# Fitting a nanobody to an Sm-like protein

How does a binder grip a surface that mixes oily side chains with exposed backbone? Hydrophobic groups need close-fitting cover, while backbone amides need hydrogen-bond partners once water is displaced. That is the problem posed by this site on the probable U6 snRNA-associated Sm-like protein from Encephalitozoon cuniculi.

Target sequence: MLDPFCFLKMYLKERVEVKTKSGEAYTGTLEGFDEHINLMLTCSSVEGSEDKVLFLRGENILFVGPRLLL

Starting nanobody (VHH): EVQLVESGGGVVQPGGSLRLSCAASGFSISIANLYWYRQAAGIERELIASISNGGITSYVDSVKGRFTISRDNSENTMYLQMNSLRAEDTGLYYCTAILKVPVGPTGSMDFGYWGQGTLVTVSS

This is the structural model for those sequences.
Amino acid sequence: MLDPFCFLKMYLKERVEVKTKSGEAYTGTLEGFDEHINLMLTCSSVEGSEDKVLFLRGENILFVGPRLLL
Amino acid sequence: EVQLVESGGGVVQPGGSLRLSCAASGFSISIANLYWYRQAAGIERELIASISNGGITSYVDSVKGRFTISRDNSENTMYLQMNSLRAEDTGLYYCTAILKVPVGPTGSMDFGYWGQGTLVTVSS
Repeated sequence: MLDPFCFLKMYLKERVEVKTKSGEAYTGTLEGFDEHINLMLTCSSVEGSEDKVLFLRGENILFVGPRLLL
Repeated sequence: EVQLVESGGGVVQPGGSLRLSCAASGFSISIANLYWYRQAAGIERELIASISNGGITSYVDSVKGRFTISRDNSENTMYLQMNSLRAEDTGLYYCTAILKVPVGPTGSMDFGYWGQGTLVTVSS
């Protein structure tokens, strides 16, 4: 009985790493998600500067979780 | 809700042994790849051992021959047997799970989760 939304709810407002099927990795704060597991992340590129918003399509996502350094 | 709870840490002299446990709830470990990480003060967490859902193990060189990772799916628990402990093994030990979750008719997505950690102190 694994529910992907149970995990995503736990990650809300937490720093996550998202790895894509094409090999990219993004690190940021999970701001939101939808029923298709599309994700909204915010990342700071420089301290004190405005956050950058990333929209990641669920079909391209391989992994969501804390940074595991694998 | 998913939960990983580490236990078994403590204070031990060099050359001693400890057995850590990682009890999982909210999912069956039979579907998970499981990992032990450790973190010494002022250092990034480092992966030290892994065990796949099929039982394949791997270790970093610094712990090979001294540490043994294992899993007991019937108890939903992973273990780390630590022998011949050294001062440099001191740190906070975390278990980690990566779970493959079906999404849609043909897809899946991996989700990662950390426990809270258990402290191991090796001192003379």

All structures and binding effects here come from computational prediction, not from laboratory measurement. Residues are numbered sequentially along each chain, without an antibody numbering scheme. Each round mutates the best design so far, called the parent sequence.

## Round 1

L99Y+D110Y: keep or toss? Toss; predicted binding is far worse.

In the parent's CDR3 loop, Leu99 rests against target Phe7. Binder Asp110 lies against target Phe63 and forms backbone hydrogen bonds with Leu62 and Val64. The variant cannot be placed reliably on the target, so contacts cannot tell us which tyrosine is responsible.

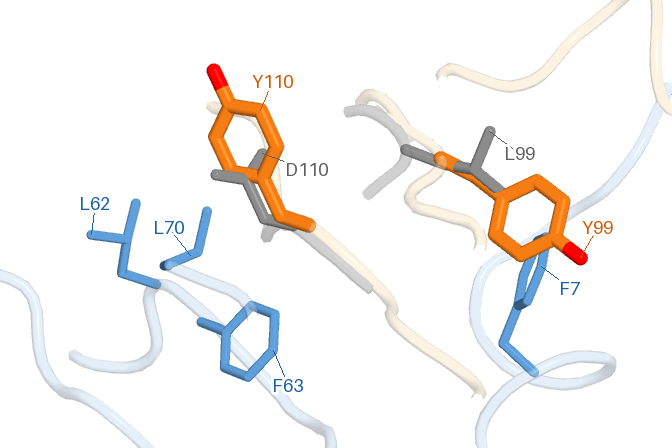
L99Y+D110Y near target Phe7, Leu62 and Phe63, with old side chains gray, new ones orange and target residues blue. Dashes in these pictures mark polar contacts in a single prediction; only those that persist from model to model count as bonds in the text.

## Round 2

What is the verdict on T96I+F111Y: tighter, looser or the same? Far looser, in the prediction.

Binder Thr96 touches target Leu68, while Phe111 nestles among target Pro4, Phe7, Leu8, Tyr11 and Val64. Burying a hydroxyl in that greasy pocket could be costly, but no trustworthy complex emerges, and Ile96 may share the blame.

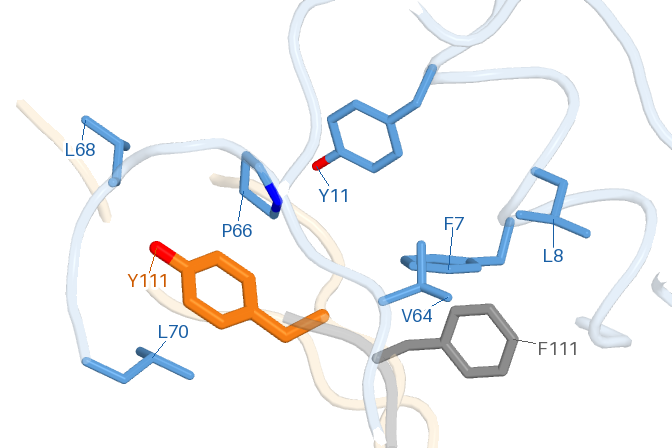
F111Y with target residues including Phe7, Leu8, Tyr11 and Val64.

## Round 3

Should you expect D110E+Y113F to leave binding intact or change it? Expect a change for the better; this becomes the parent sequence.

Binder Glu110 preserves aspartate's backbone bonds and its contact with target Phe63. Shedding its hydroxyl, the binder's ring at 113 shifts from target Met10 to Phe7, and framework Glu44 picks up target Leu69. Better aromatic packing is a plausible cause, though neither mutation is tested alone.

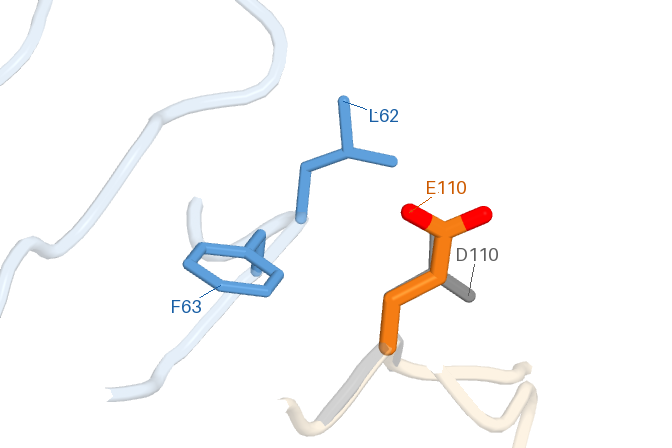
D110E beside target Leu62 and Phe63.

## Round 4

Is N33S+G107R predicted to improve on the parent sequence? No, it is roughly equal, and the parent stays.

Binder position 33 makes no lasting contact either way. Unlike glycine, Arg107 hydrogen-bonds to the backbone of target Gly58. However, binder Val2, Phe27 and Thr96 lose target Met10, Leu2 and Leu68, respectively, which may cancel the gain.

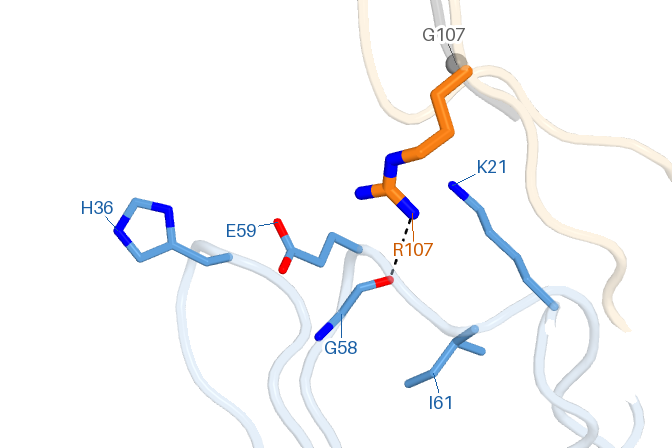
G107R near target Lys21, Gly58 and Glu59.

## Round 5

Would you keep or toss G112W+F113W? Toss; modelled binding worsens sharply.

Binder Gly112 hydrogen-bonds through its backbone to target Tyr11 and Val64, and Phe113 leans on target Phe7. Such a close backbone approach probably leaves little room for adjacent tryptophans, although the variant yields no dependable structure to inspect.

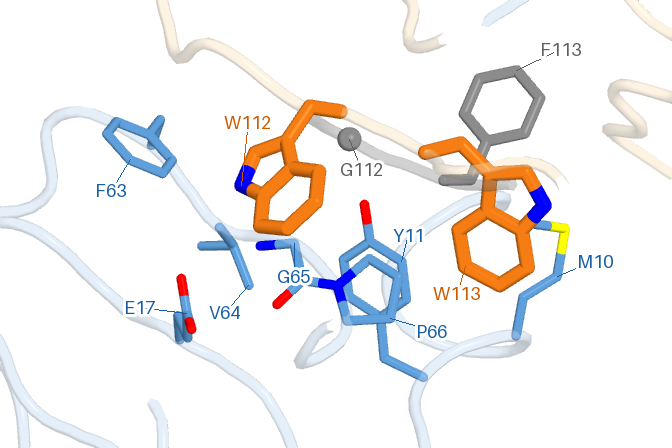
G112W+F113W near target Met10, Tyr11, Val64 and Pro66.

## Round 6

Does G104S+G107R make binding tighter, looser or no different? Slightly tighter, as computed, so both mutations carry forward.

Binder Arg107 again bonds to the backbone of target Gly58 and now also lies against the oppositely charged Glu59. Framework Glu44 lets go of target Leu69. Position 104 has no steady contact before or after; serine might help shape the loop, but its contribution is not isolated.

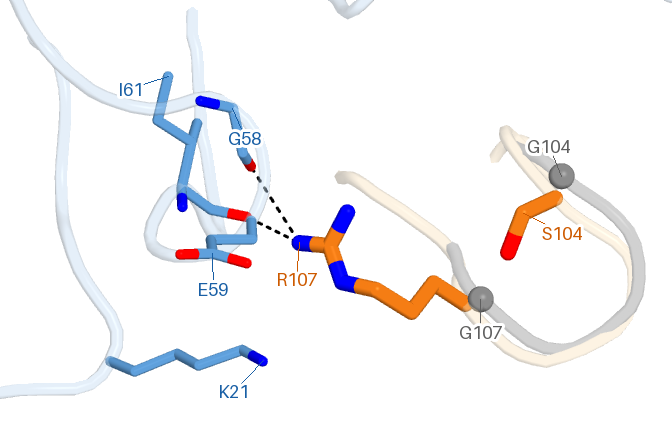
G104S+G107R with target Lys21, Gly58, Glu59 and Ile61.

## Round 7

Will G26V+S28T+L99Y leave binding as it is, or change it? Predicted binding changes slightly for the better, giving a new parent sequence.

Binder Tyr99 meets target Phe7, as leucine did. Neither Val26 nor Thr28 holds the target, but Phe27 between them moves from target Leu2 onto Cys6, Phe7 and Met10, while binder Val2 leaves Phe7 and Met10. The CDR1 mutations may therefore work by repositioning their neighbor. Tolerance of Tyr99 here also casts suspicion on D110Y in round 1.

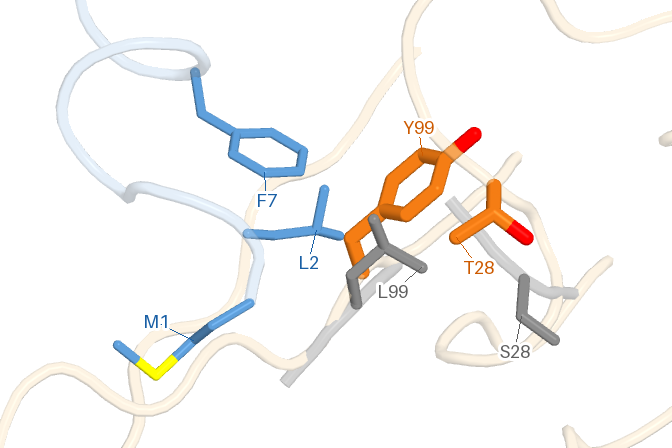
S28T+L99Y with target Met1, Leu2 and Phe7.

## Round 8

Is F111Y+F113Q a predicted improvement? No, a large step backward.

Binder Tyr111 keeps phenylalanine's pocket neighbors, but brings a polar hydroxyl among them. The parent's Phe113 now spans target Phe7, Met10 and Tyr11, whereas Gln113 reaches only Phe7. Binder Thr96 and Ile98 also lose target Leu68. Both variants carrying F111Y fare badly, suggesting a preference for phenylalanine without proving it.

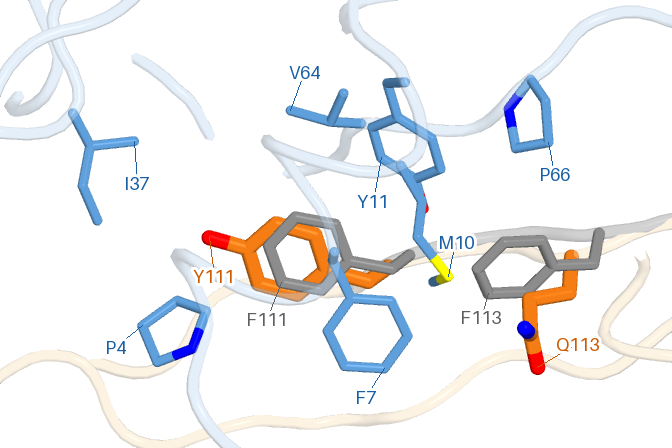
F111Y+F113Q among target Pro4, Phe7, Met10, Tyr11 and Val64.

## Round 9

I31V+M109V: keep or toss? Either; predicted binding is about the same, so the parent remains.

Binder Val31 retains isoleucine's contact with target Leu2. Met109 sits against target Ile37 and Ile61, whereas the shorter Val109 merely brushes the stretch from Ile61 to Val64. Both positions appear to tolerate a smaller hydrophobic side chain.

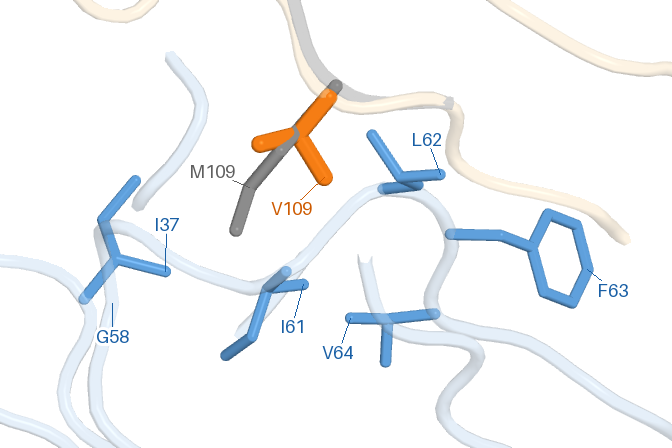
M109V near target Ile37, Ile61, Leu62, Phe63 and Val64.

## Round 10

Tighter, looser or the same with Y99W+F113Y? Looser, according to the prediction.

Binder Trp99 keeps target Phe7 and adds Leu2. Tyr113 retains target Tyr11 but trades Phe7 and Met10 for Pro66, and binder Phe27 loses Met10 too. Poorer coverage of this helix may outweigh the larger ring's extra reach.

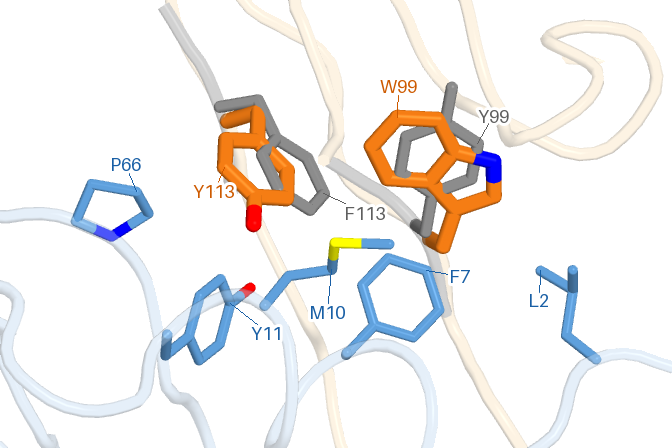
Y99W+F113Y with target Leu2, Phe7, Met10, Tyr11 and Pro66.

## Round 11

Should you expect E110Y+F113Y to preserve binding or alter it? Expect it to become far worse.

Binder Tyr110 keeps the backbone bonds and target Phe63, even adding packing against Leu62, while Tyr113 loses target Tyr11. Farther away, binder Tyr37, Ile98 and Val101 lose target Leu69, Leu68 and Pro4, respectively. The local contacts hardly explain so large a drop; the whole binder may sit less well.

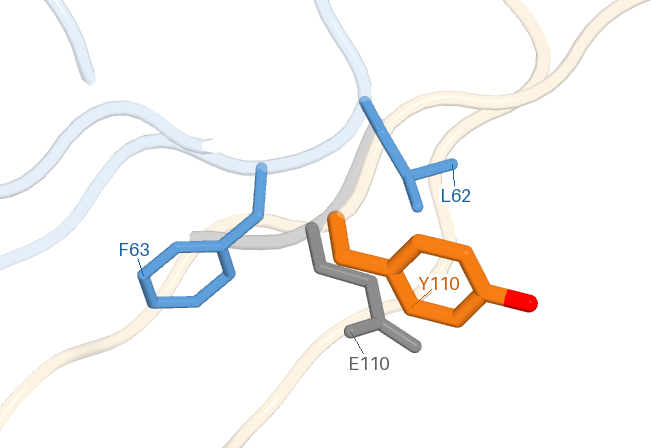
E110Y beside target Leu62 and Phe63.

## Round 12

Does V26G+Y99F+F113Y beat the parent sequence in predicted binding? No, it falls far behind.

Binder Phe99 still meets target Phe7, but Tyr113 leaves the helix and only grazes target Pro66. Gly26 skims target Met1, and binder Phe27 abandons Cys6, Phe7 and Met10 for Met1. Withdrawing both rings from the helix is a likely cause.

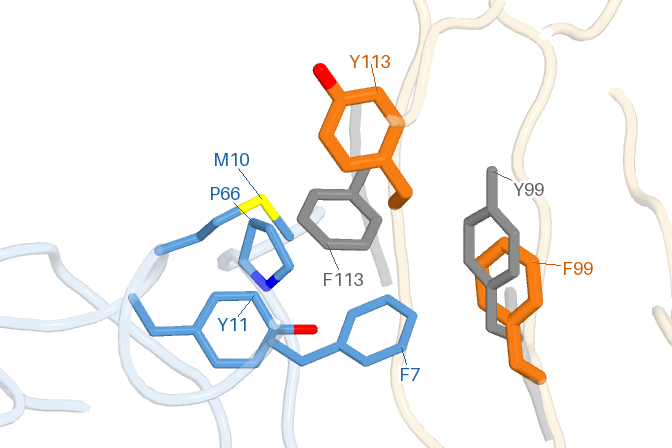
Y99F+F113Y near target Phe7, Met10, Tyr11 and Pro66.

## Round 13

Is V26G+F113Y one to keep or toss? Toss; computed binding is much worse.

Here binder Tyr113 holds target Phe7 and Tyr11, swapping Met10 for Pro66. Gly26 has no stable contact, yet binder Phe27 again loses target Cys6, Phe7 and Met10. Together with rounds 7 and 12, this suggests that valine, being less flexible than glycine, keeps Phe27 aimed at the helix.

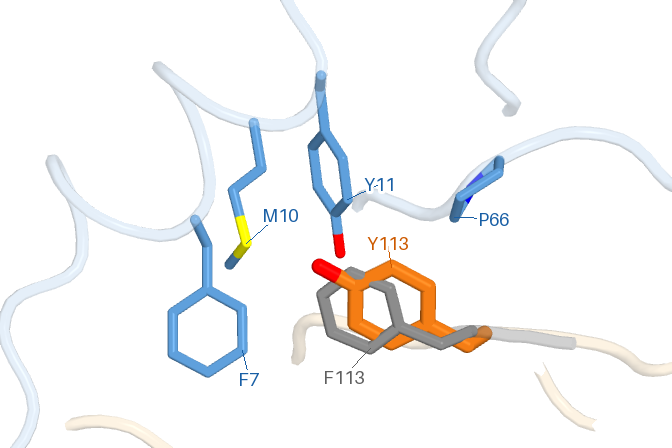
F113Y with target Phe7, Met10, Tyr11 and Pro66.

## Round 14

What is your verdict on V101G+E110Y+F113Y: tighter, looser or unchanged? Much looser, as modelled.

The parent's Val101 covers target Leu2, Pro4 and Phe7, which glycine has no side chain to do. No convincing bound arrangement is found. Since the other two mutations already fare badly in round 11, the cost of V101G itself remains unknown.

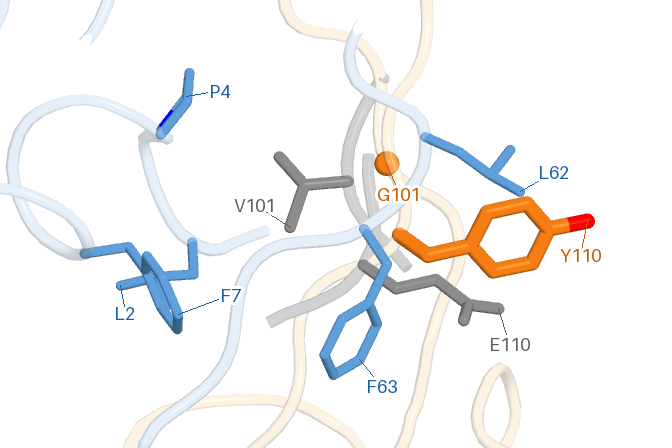
V101G+E110Y near target Leu2, Pro4, Phe7, Leu62 and Phe63.

## Round 15

Does R107K+E110L+G112V leave binding intact or shift it? It shifts predicted binding greatly for the worse.

In the parent, Arg107 engages target Gly58 and Glu59, despite the like charge of Lys21 nearby, while Glu110 and Gly112 pair with the target's strand. The variant's placement is too uncertain to read contacts from. Crowding at 112 would fit round 5 as well, but any of these mutations could contribute.

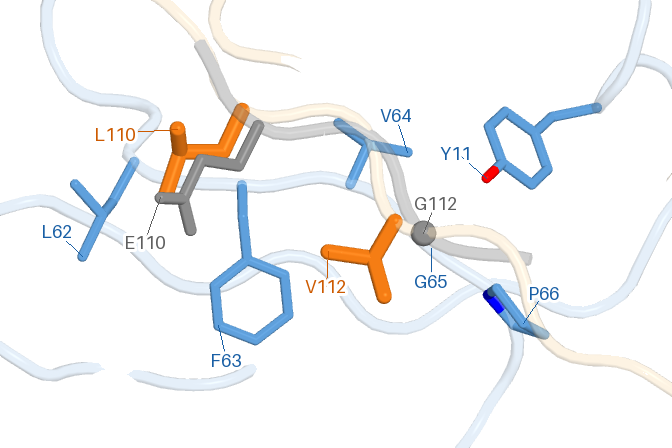
E110L+G112V with target Tyr11, Leu62, Phe63 and Val64.

## Round 16

Is N53S+I56S+F113Y predicted to be an improvement? No, a step backward.

Binder positions 53 and 56, in CDR2, make no consistent contact before or after, which points toward F113Y. Tyr113 keeps target Phe7, Met10 and Tyr11 and adds Pro66, but binder Thr96 and Ile98 lose target Leu68, and binder Glu1 approaches the like-charged target Glu14. The hydroxyl may subtly change how the nanobody sits.

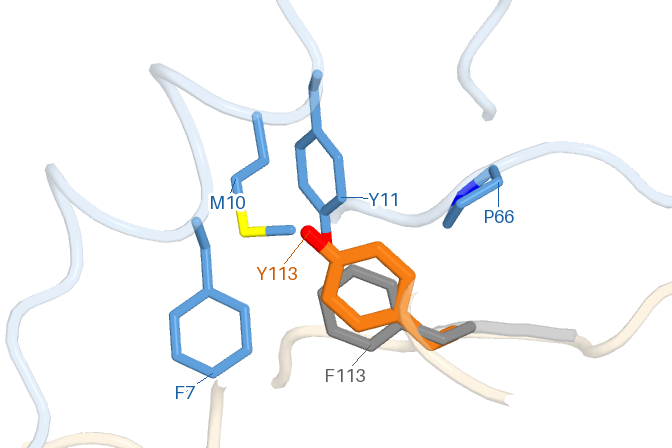
F113Y beside target Phe7, Met10, Tyr11 and Pro66.

## What this target wants

The best design comes from round 7 and carries G26V+S28T+L99Y+G104S+G107R+D110E+Y113F. It is predicted to bind far better than the starting nanobody, with a confidently modelled interface.

Final sequence: EVQLVESGGGVVQPGGSLRLSCAASVFTISIANLYWYRQAAGIERELIASISNGGITSYVDSVKGRFTISRDNSENTMYLQMNSLRAEDTGLYYCTAIYKVPVSPTRSMEFGFWGQGTLVTVSS

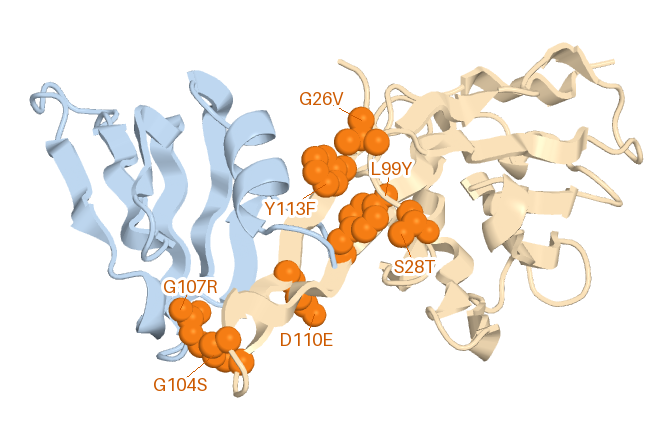
The final complex, with the target pale blue, the binder pale orange and side chains that differ from the start as orange spheres.

The predictions favor a CDR3 that pairs with the target's strand, joining the backbones of binder Glu110 and Gly112 to target Leu62 and Val64. Aspartate and glutamate both serve at 110. Every variant with tyrosine or leucine there, or with a replacement for Gly112, does far worse, though always alongside other mutations.

They also favor aromatic cover for the helix around target Phe7. Binder Phe111 fills the pocket between helix and strand, while Phe27, Tyr99 and Phe113 lie against the helix, with Val26 apparently positioning Phe27. Avoid glycine at 26 and added polarity at 111 or 113: every return to Tyr113 loses ground, whatever accompanies it.

Around this core, the preferred design sets hydrophobic side chains at binder positions 31, 101, 103 and 109, with some latitude in size at 31 and 109. Binder Arg107 offers at most a modest gain near target Glu59. Finally, the predictions favor keeping binder Thr96, Ile98 and Trp114 against target Leu68, so that a new contact in one place does not come at the price of packing elsewhere.